# Fitting a minibinder to the helices of Rop

How can a small protein hold on to a surface that is partly greasy and partly charged? The target, a Rop family plasmid primer RNA-binding protein from Enterobacteriaceae, presents leucines, alanines and tyrosines among acidic and basic side chains. Covering its nonpolar groups can be favorable, but burying an unpaired charge is costly.

Target sequence: MTRQESAALNMAKFIRAQTLLLLERLEQMDLDEAAGCCEHLHYQAEALYAMLNAQIGEENACKSVNGCAIQCAAVRRGRGVGA

Starting binder, 94 residues in three helices: SKASERLALKLIDEVDEKKNKILKKMKKKAAKLPRTKKNVKALRKELRERLKAVVAEHKKKAMGIKDKTIREQAIEFFEDLLDDGITEFMRALQ

Here is the predicted structure of the unmutated complex.
Amino acid sequence: MTRQESAALNMAKFIRAQTLLLLERLEQMDLDEAAGCCEHLHYQAEALYAMLNAQIGEENACKSVNGCAIQCAAVRRGRGVGA
Amino acid sequence: SKASERLALKLIDEVDEKKNKILKKMKKKAAKLPRTKKNVKALRKELRERLKAVVAEHKKKAMGIKDKTIREQAIEFFEDLLDDGITEFMRALQ
């Protein structure tokens, strides 16, 4: 996995995690309109992370015949396939 | 390095199994309650607390992984599984 690919995955992961935490905070503050907007944003961040994880993880698995087992597990989860 | 990979995968599988058991219980609990904003917030908070405990337990076990890079990847995967669980629960309650 290249440095750029790793950086993009980490940024997408961070965004997904932060939108989820922000949603919870907005709900605690009873800011319902903002929370609704943030929930939508979170689902988009989730979709982006899943897309990047599948595309980058799939590419790296194809490049390595004996690829990292942890990365293969991540690819399977992104596609919804169990072990 | 193969020993480190095997241990990391074992721990990841354990977290995933515990996450799924917790999700099943939380979904059953949610089915017994009115779907109000208060109840949804309380259930999501409980779910996060339960998942954080599983992740924390497995971070301790991950210290047994000798390869630092593999150890860090496993711990990161645990956090991903926690976020997966929260998001799956949110979708189930929609």
């Amino acid at each position: 996995m290249t440095r750029q690919e790793s950086a993009a995955l980490n940024m997408a992961k961070f965004i997904r995690a932060q939108t989820l935490l922000l949603l919870e905070r907005l709900e605690q503050m009873d800011l319902d309109e903002a929370a609704g907007c943030c929930e939508h944003l979170h689902y988009q961040a989730e979709a982006l992370y899943a897309m990047l994880n599948a595309q980058i993880g799939e590419e790296n698995a194809c490049k390595s015949v004996n690829g990292c087992a942890i990365q293969c597990a991540a690819v399977r989860r992104g596609r919804g396939v169990g072990a | 390095s193969k020993a480190s990979e095997r241990l990391a995968l074992k721990l990841i599988d354990e977290v995933d199994e515990k996450k799924n058991k917790i999700l099943k219980k939380m979904k059953k609990k949610a089915a017994k309650l009115p779907r109000t904003k208060k109840n949804v917030k309380a259930l999501r908070k409980e779910l996060r607390e339960r998942l954080k405990a599983v992740v924390a337990e497995h971070k301790k076990k991950a210290m047994g992984i000798k390869d630092k890079t593999i150890r860090e990847q496993a711990i990161e995967f645990f956090e991903d599984l926690l976020d997966d669980g929260i998001t799956e629960f949110m979708r189930a309650l929609q």

All structures and binding effects here are computed, and none of these binders has been made or tested. Each candidate carries one or two replacements in the binder and is compared with the incumbent, the best design so far.

## Asp83→Val

Q: Binder Asp83, in helix 3, forms a salt bridge with target Arg16. What happens when valine takes its place?

A: Computed binding goes up, and this candidate becomes the incumbent. Val83 packs against target Arg16, Ala17 and Leu20. Covering this largely nonpolar patch is probably worth more than the salt bridge, especially with binder Asp84 also available to pair with that arginine.

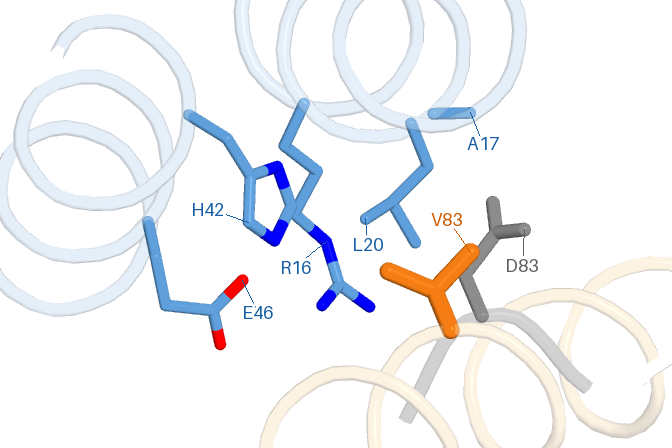
Asp83→Val near target Arg16, Ala17 and Leu20, with the old side chain in gray, the new one in orange and target residues in blue. Throughout, dashed lines are the polar contacts of just the one model drawn; the text follows the consensus of the predictions, so the two can differ.

## Glu76→Gln

Q: Glu76, in binder helix 3, pairs with target Lys13. Does its charge matter?

A: The candidate ranks about the same, so the incumbent stays. Gln76 makes no lasting target contact. The lost salt bridge apparently contributes little, perhaps because binder Asp80 can also reach that lysine.

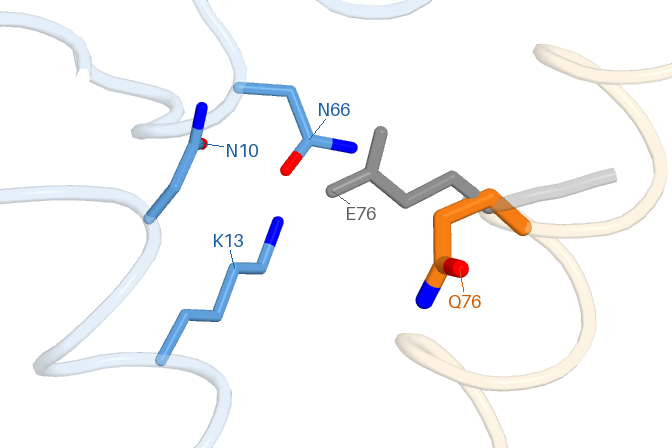
Glu76→Gln beside target Asn10, Lys13 and Asn66.

## Met90→Tyr

Q: Binder Met90, late in helix 3, lies against target Leu20, Glu39, His42 and Tyr43. How does an aromatic ring fare here?

A: Predicted binding is essentially unchanged, and methionine stays. Tyr90 rests on target Leu20 and Leu23, while binder helix 2 gains salt bridges. The ring may preserve enough nonpolar contact to substitute for methionine.

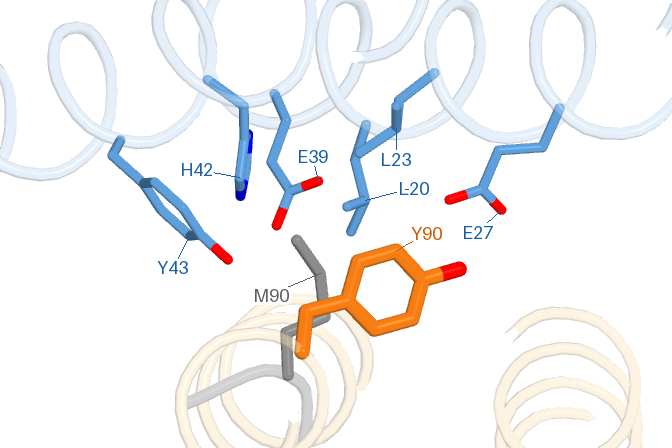
Met90→Tyr among target Leu20, Leu23, Glu39, His42 and Tyr43.

## Arg91→Phe

Q: Next door, binder Arg91 leans on target Tyr43. What does phenylalanine do?

A: It ranks level with the incumbent and is not kept. Phe91 touches target Tyr43 and Glu46, while binder Glu76 loses its salt bridge to target Lys13. Either side chain seems able to offer the tyrosine a packing surface.

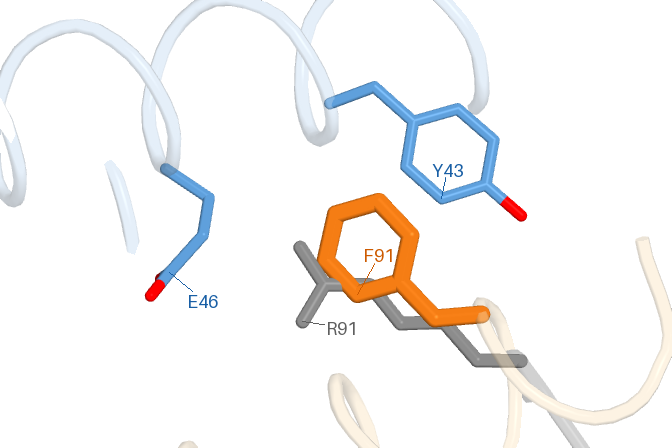
Arg91→Phe with target Tyr43 and Glu46.

## Phe77→Val and Val83→Thr

Q: In binder helix 3, Phe77 contacts target Ala74, and Val83 covers target Arg16, Ala17 and Leu20. What follows from making the first smaller and the second more polar?

A: This candidate is expected to be a weaker binder and is dropped. Val77 only grazes target Gln71 and Ala74, and Thr83 retains just target Arg16. Reduced nonpolar packing is the likely cause, but the two replacements cannot be judged separately.

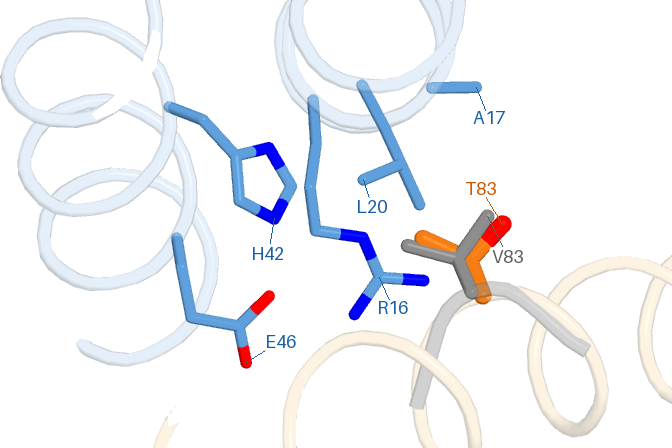
Val83→Thr near target Arg16, Ala17 and Leu20.

## Ile12→Ala and Lys45→Leu

Q: Binder Ile12, in helix 1, brushes target Ile70, while Lys45, in helix 2, has no regular target partner. How do alanine and leucine compare?

A: The pair brings a predicted loss, and neither is kept. Ala12 still brushes target Ile70, and Leu45 meets target Glu24. Elsewhere, binder Ile70 loses its packing on target Ile70, and binder Val83 its packing on target Leu20. Either replacement might have shifted how the helices sit.

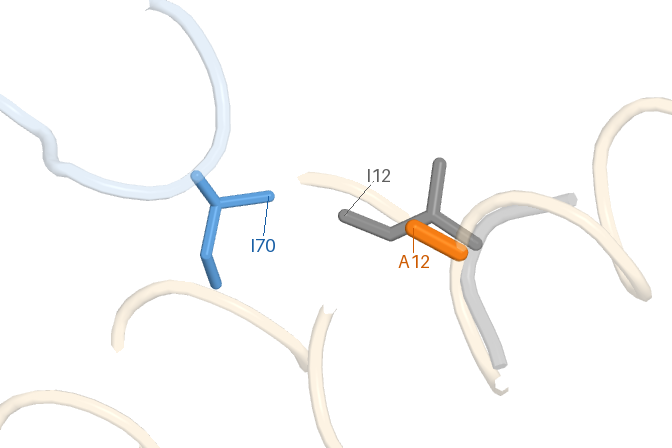
Ile12→Ala beside target Ile70.

## Arg48→Thr and Val83→Leu

Q: Binder Arg48, in helix 2, packs against target Glu24 and pairs with its charge. Binder Val83 sits on target Arg16, Ala17 and Leu20. What if the first shrinks and the second grows?

A: The candidate ranks far worse and is set aside. No reliable bound arrangement emerges, so there are no new contacts to read. Threonine cannot form the salt bridge, and leucine may crowd the patch. Either or both could be responsible.

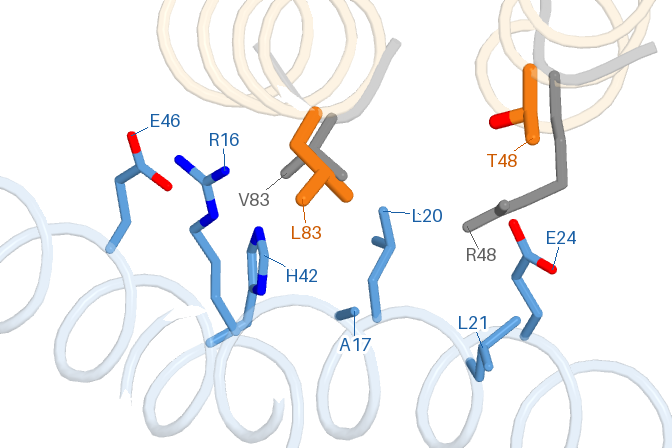
Val83→Leu and Arg48→Thr with target Arg16, Ala17, Leu20 and Glu24.

## Ile70→Val

Q: Binder Ile70, early in helix 3, packs against the target's own Ile70. What is the effect of removing one carbon?

A: Computed binding hardly moves, and the incumbent stands. Val70 makes only glancing contact, but binder Leu9 and Ile12 now pack on target Ile70, which may compensate.

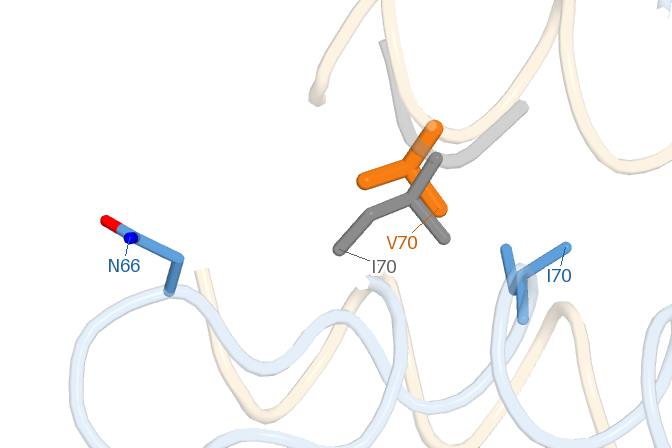
Ile70→Val near target Asn66 and Ile70.

## Met63→Lys

Q: Binder Met63, in helix 2, has no persistent contact with the target. Does a positive charge there make a difference?

A: There is no clear predicted gain or loss, so methionine remains. Lys63 also stays clear of the target, which probably explains the indifference despite some shuffling of contacts elsewhere.

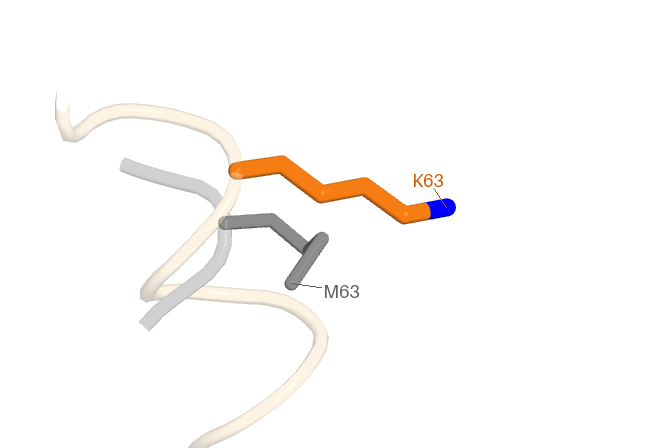
Met63→Lys, with no target residue close enough to draw.

## Arg44→Ala

Q: Binder Arg44, in helix 2, forms a salt bridge with target Glu27. What happens when it is cut back to alanine?

A: The result is a large predicted loss, and arginine stays. Ala44 no longer engages the target, and a new bridge from binder Lys52 to target Glu24 does not make up the difference. A long, positive side chain appears important opposite this acidic surface.

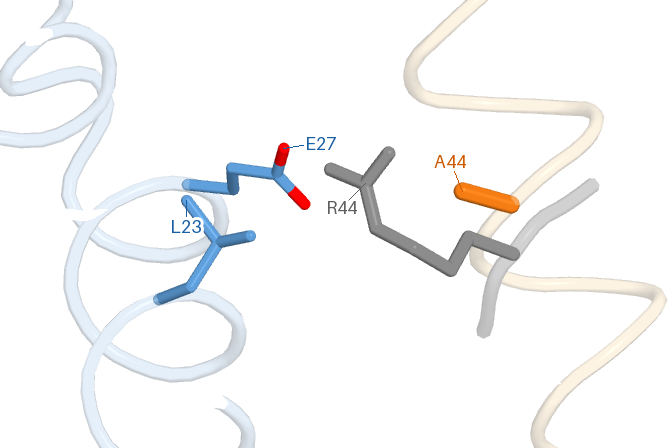
Arg44→Ala facing target Leu23 and Glu27.

## Glu17→Lys and Lys52→Arg

Q: Neither Glu17 in binder helix 1 nor Lys52 in helix 2 holds a steady target contact. What comes of reversing the first charge and swapping the second for arginine?

A: The candidate is predicted to bind better and becomes the incumbent, carrying both replacements forward along with Val83. Lys17 finds no target partner, but Arg52 bridges to target Glu24. Binder Arg44 also gains target Glu39, and binder Arg48 gains target Glu27. This broader charge network plausibly helps, though neither replacement is tested alone.

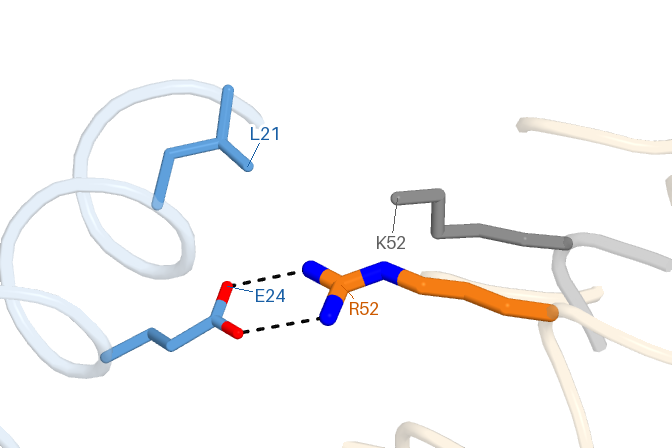
Lys52→Arg near target Leu21 and Glu24.

## Leu81→Ser

Q: Binder Leu81 lies in helix 3 without consistently touching the target. How does a small polar residue do there?

A: It ranks far worse, so leucine is retained. Ser81 makes no steady contact either, and the interface contacts do not explain the drop. Leucine may support the binder's core, holding helix 3 in position.

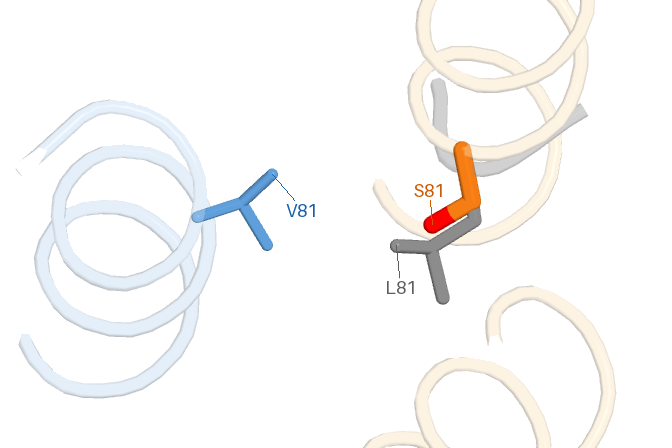
Leu81→Ser with target Val81.

## Glu5→Gln

Q: Binder Glu5, near the start of helix 1, just skims target Ala69. What does neutralizing it do?

A: Computed binding goes down, and the incumbent holds. Gln5 skims the same alanine. Farther away, binder Gln94 gains a hydrogen bond to target Tyr43, and binder Arg44 loses its bridge to target Glu39. Nothing in the local contacts accounts for the result.

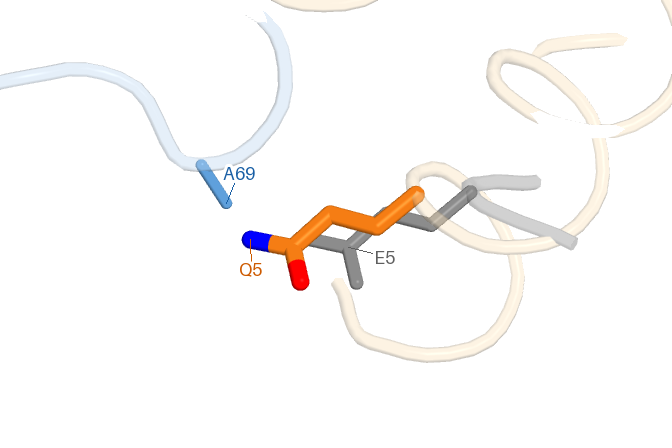
Glu5→Gln beside target Ala69.

## Arg44→Asn

Q: In the incumbent, binder Arg44 pairs with both Glu27 and Glu39 of the target. How does polar, uncharged asparagine compare?

A: This candidate is predicted to bind worse and is not adopted. Asn44 holds neither glutamate, and binder Asp13 loses its bridge to target Arg77. Like alanine, asparagine lacks the reach and charge that this position seems to need.

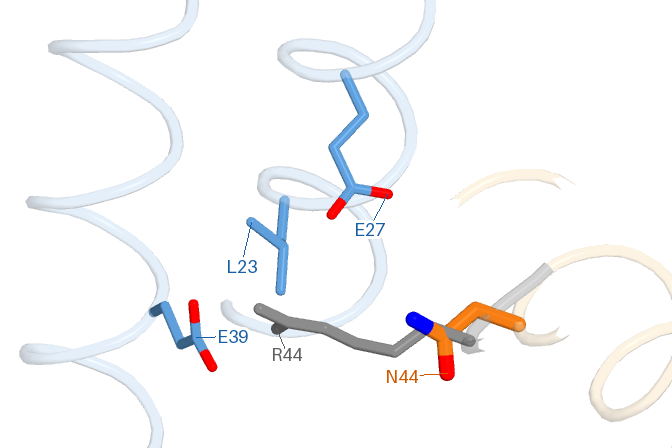
Arg44→Asn opposite target Leu23, Glu27 and Glu39.

## Asp16→Ser

Q: Binder Asp16, in helix 1, makes a salt bridge with target Arg77. What changes with serine?

A: The candidate ranks worse, and aspartate stays. Ser16 has no lasting partner. The bridge from binder Asp13 to target Arg77 also disappears, as does the packing of binder Ala8 on target Ile70. The two aspartates may together hold helix 1 against the target.

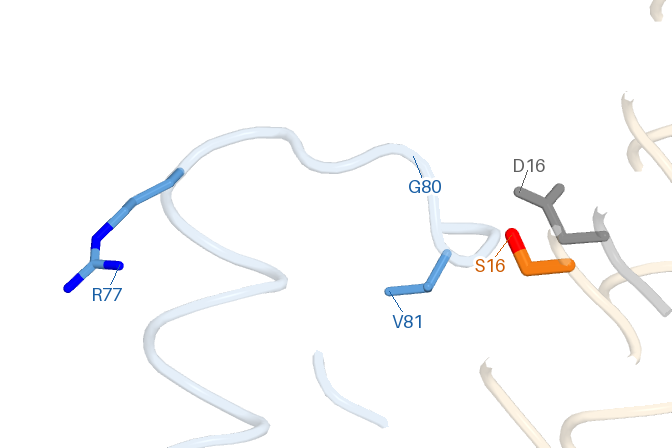
Asp16→Ser near target Arg77, Gly80 and Val81.

## Leu47→Phe

Q: Binder Leu47, in helix 2, makes no sustained target contact. What does a larger, aromatic side chain do?

A: The candidate is expected to be a stronger binder and takes over as the incumbent. Phe47 does not engage the target either, and binder Met90 loses its contact with target His42, so the contacts leave the gain unexplained. The ring may fill the binder's interior better.

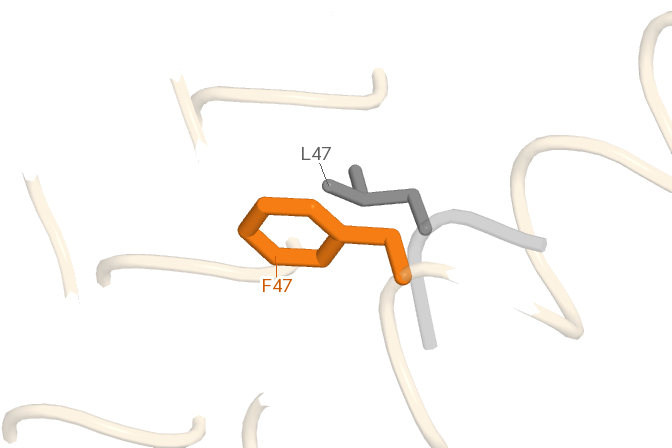
Leu47→Phe, with no target residue within drawing range.

## Met90→Lys

Q: Binder Met90 now packs against target Leu20, Leu23, Glu39 and Tyr43. How does lysine, similarly long but charged, fare?

A: It ranks far worse, leaving the incumbent in place. The model finds no dependable way to seat this binder. Since tyrosine is tolerated here, the likely problem is burying a charge against the target's leucines, even with a glutamate nearby.

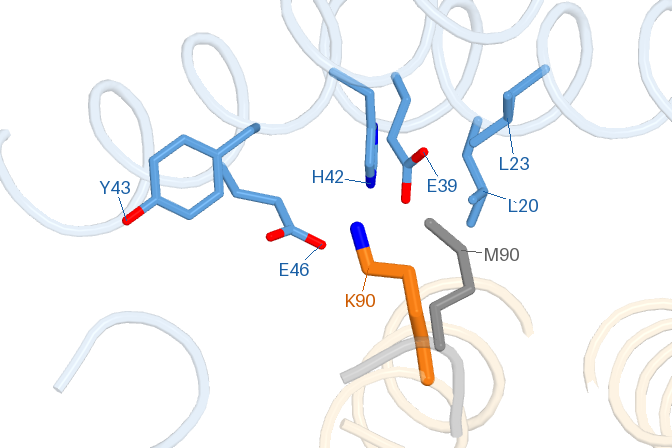
Met90→Lys among target Leu20, Leu23, Glu39 and Tyr43.

## The final design

The best design carries Glu17→Lys, Leu47→Phe, Lys52→Arg and Asp83→Val. It is predicted to bind far better than the starting design, and its interface is modelled with confidence.

Final sequence: SKASERLALKLIDEVDKKKNKILKKMKKKAAKLPRTKKNVKALRKEFRERLRAVVAEHKKKAMGIKDKTIREQAIEFFEDLLVDGITEFMRALQ

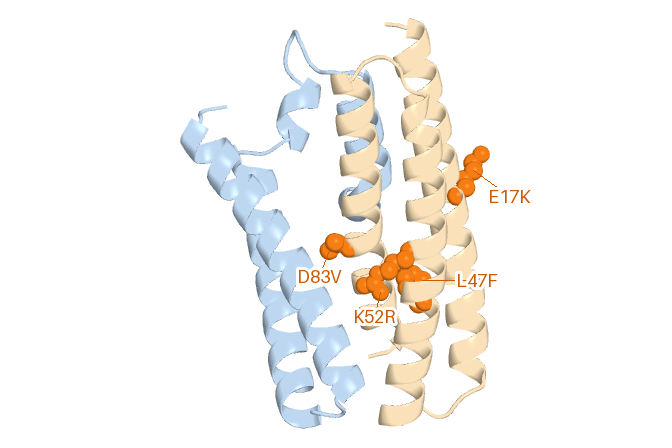
The final complex, with the target in pale blue, the binder in pale orange and side chains that differ from the start as orange spheres.

## What this target wants

The predictions favor nonpolar side chains from binder helix 3 over the patch around target Leu20: compact valine at 83, isoleucine at 86, and methionine or tyrosine at 90. Aspartate at 83 and lysine at 90 are disfavored. Threonine and leucine at 83 appear only in paired replacements that rank worse, so their own effects remain uncertain.

From helix 2, the predictions favor long, positive side chains facing target Glu24, Glu27 and Glu39. The evidence is clearest for binder Arg44, where short, neutral residues are best avoided, and less direct for Arg48 and Arg52.

The target's basic residues meet acids. Binder Asp80 and Asp84 pair with target Arg16, and binder Asp13 with target Arg77. Binder Asp16 is favored over serine, although its own bridge does not persist in the final model. The charge on binder Glu76 appears dispensable.

Finally, the predictions favor keeping binder Glu5 and bulky nonpolar residues at binder positions 47 and 81. None of these grips the target, so a lack of contacts does not make a position safe to change.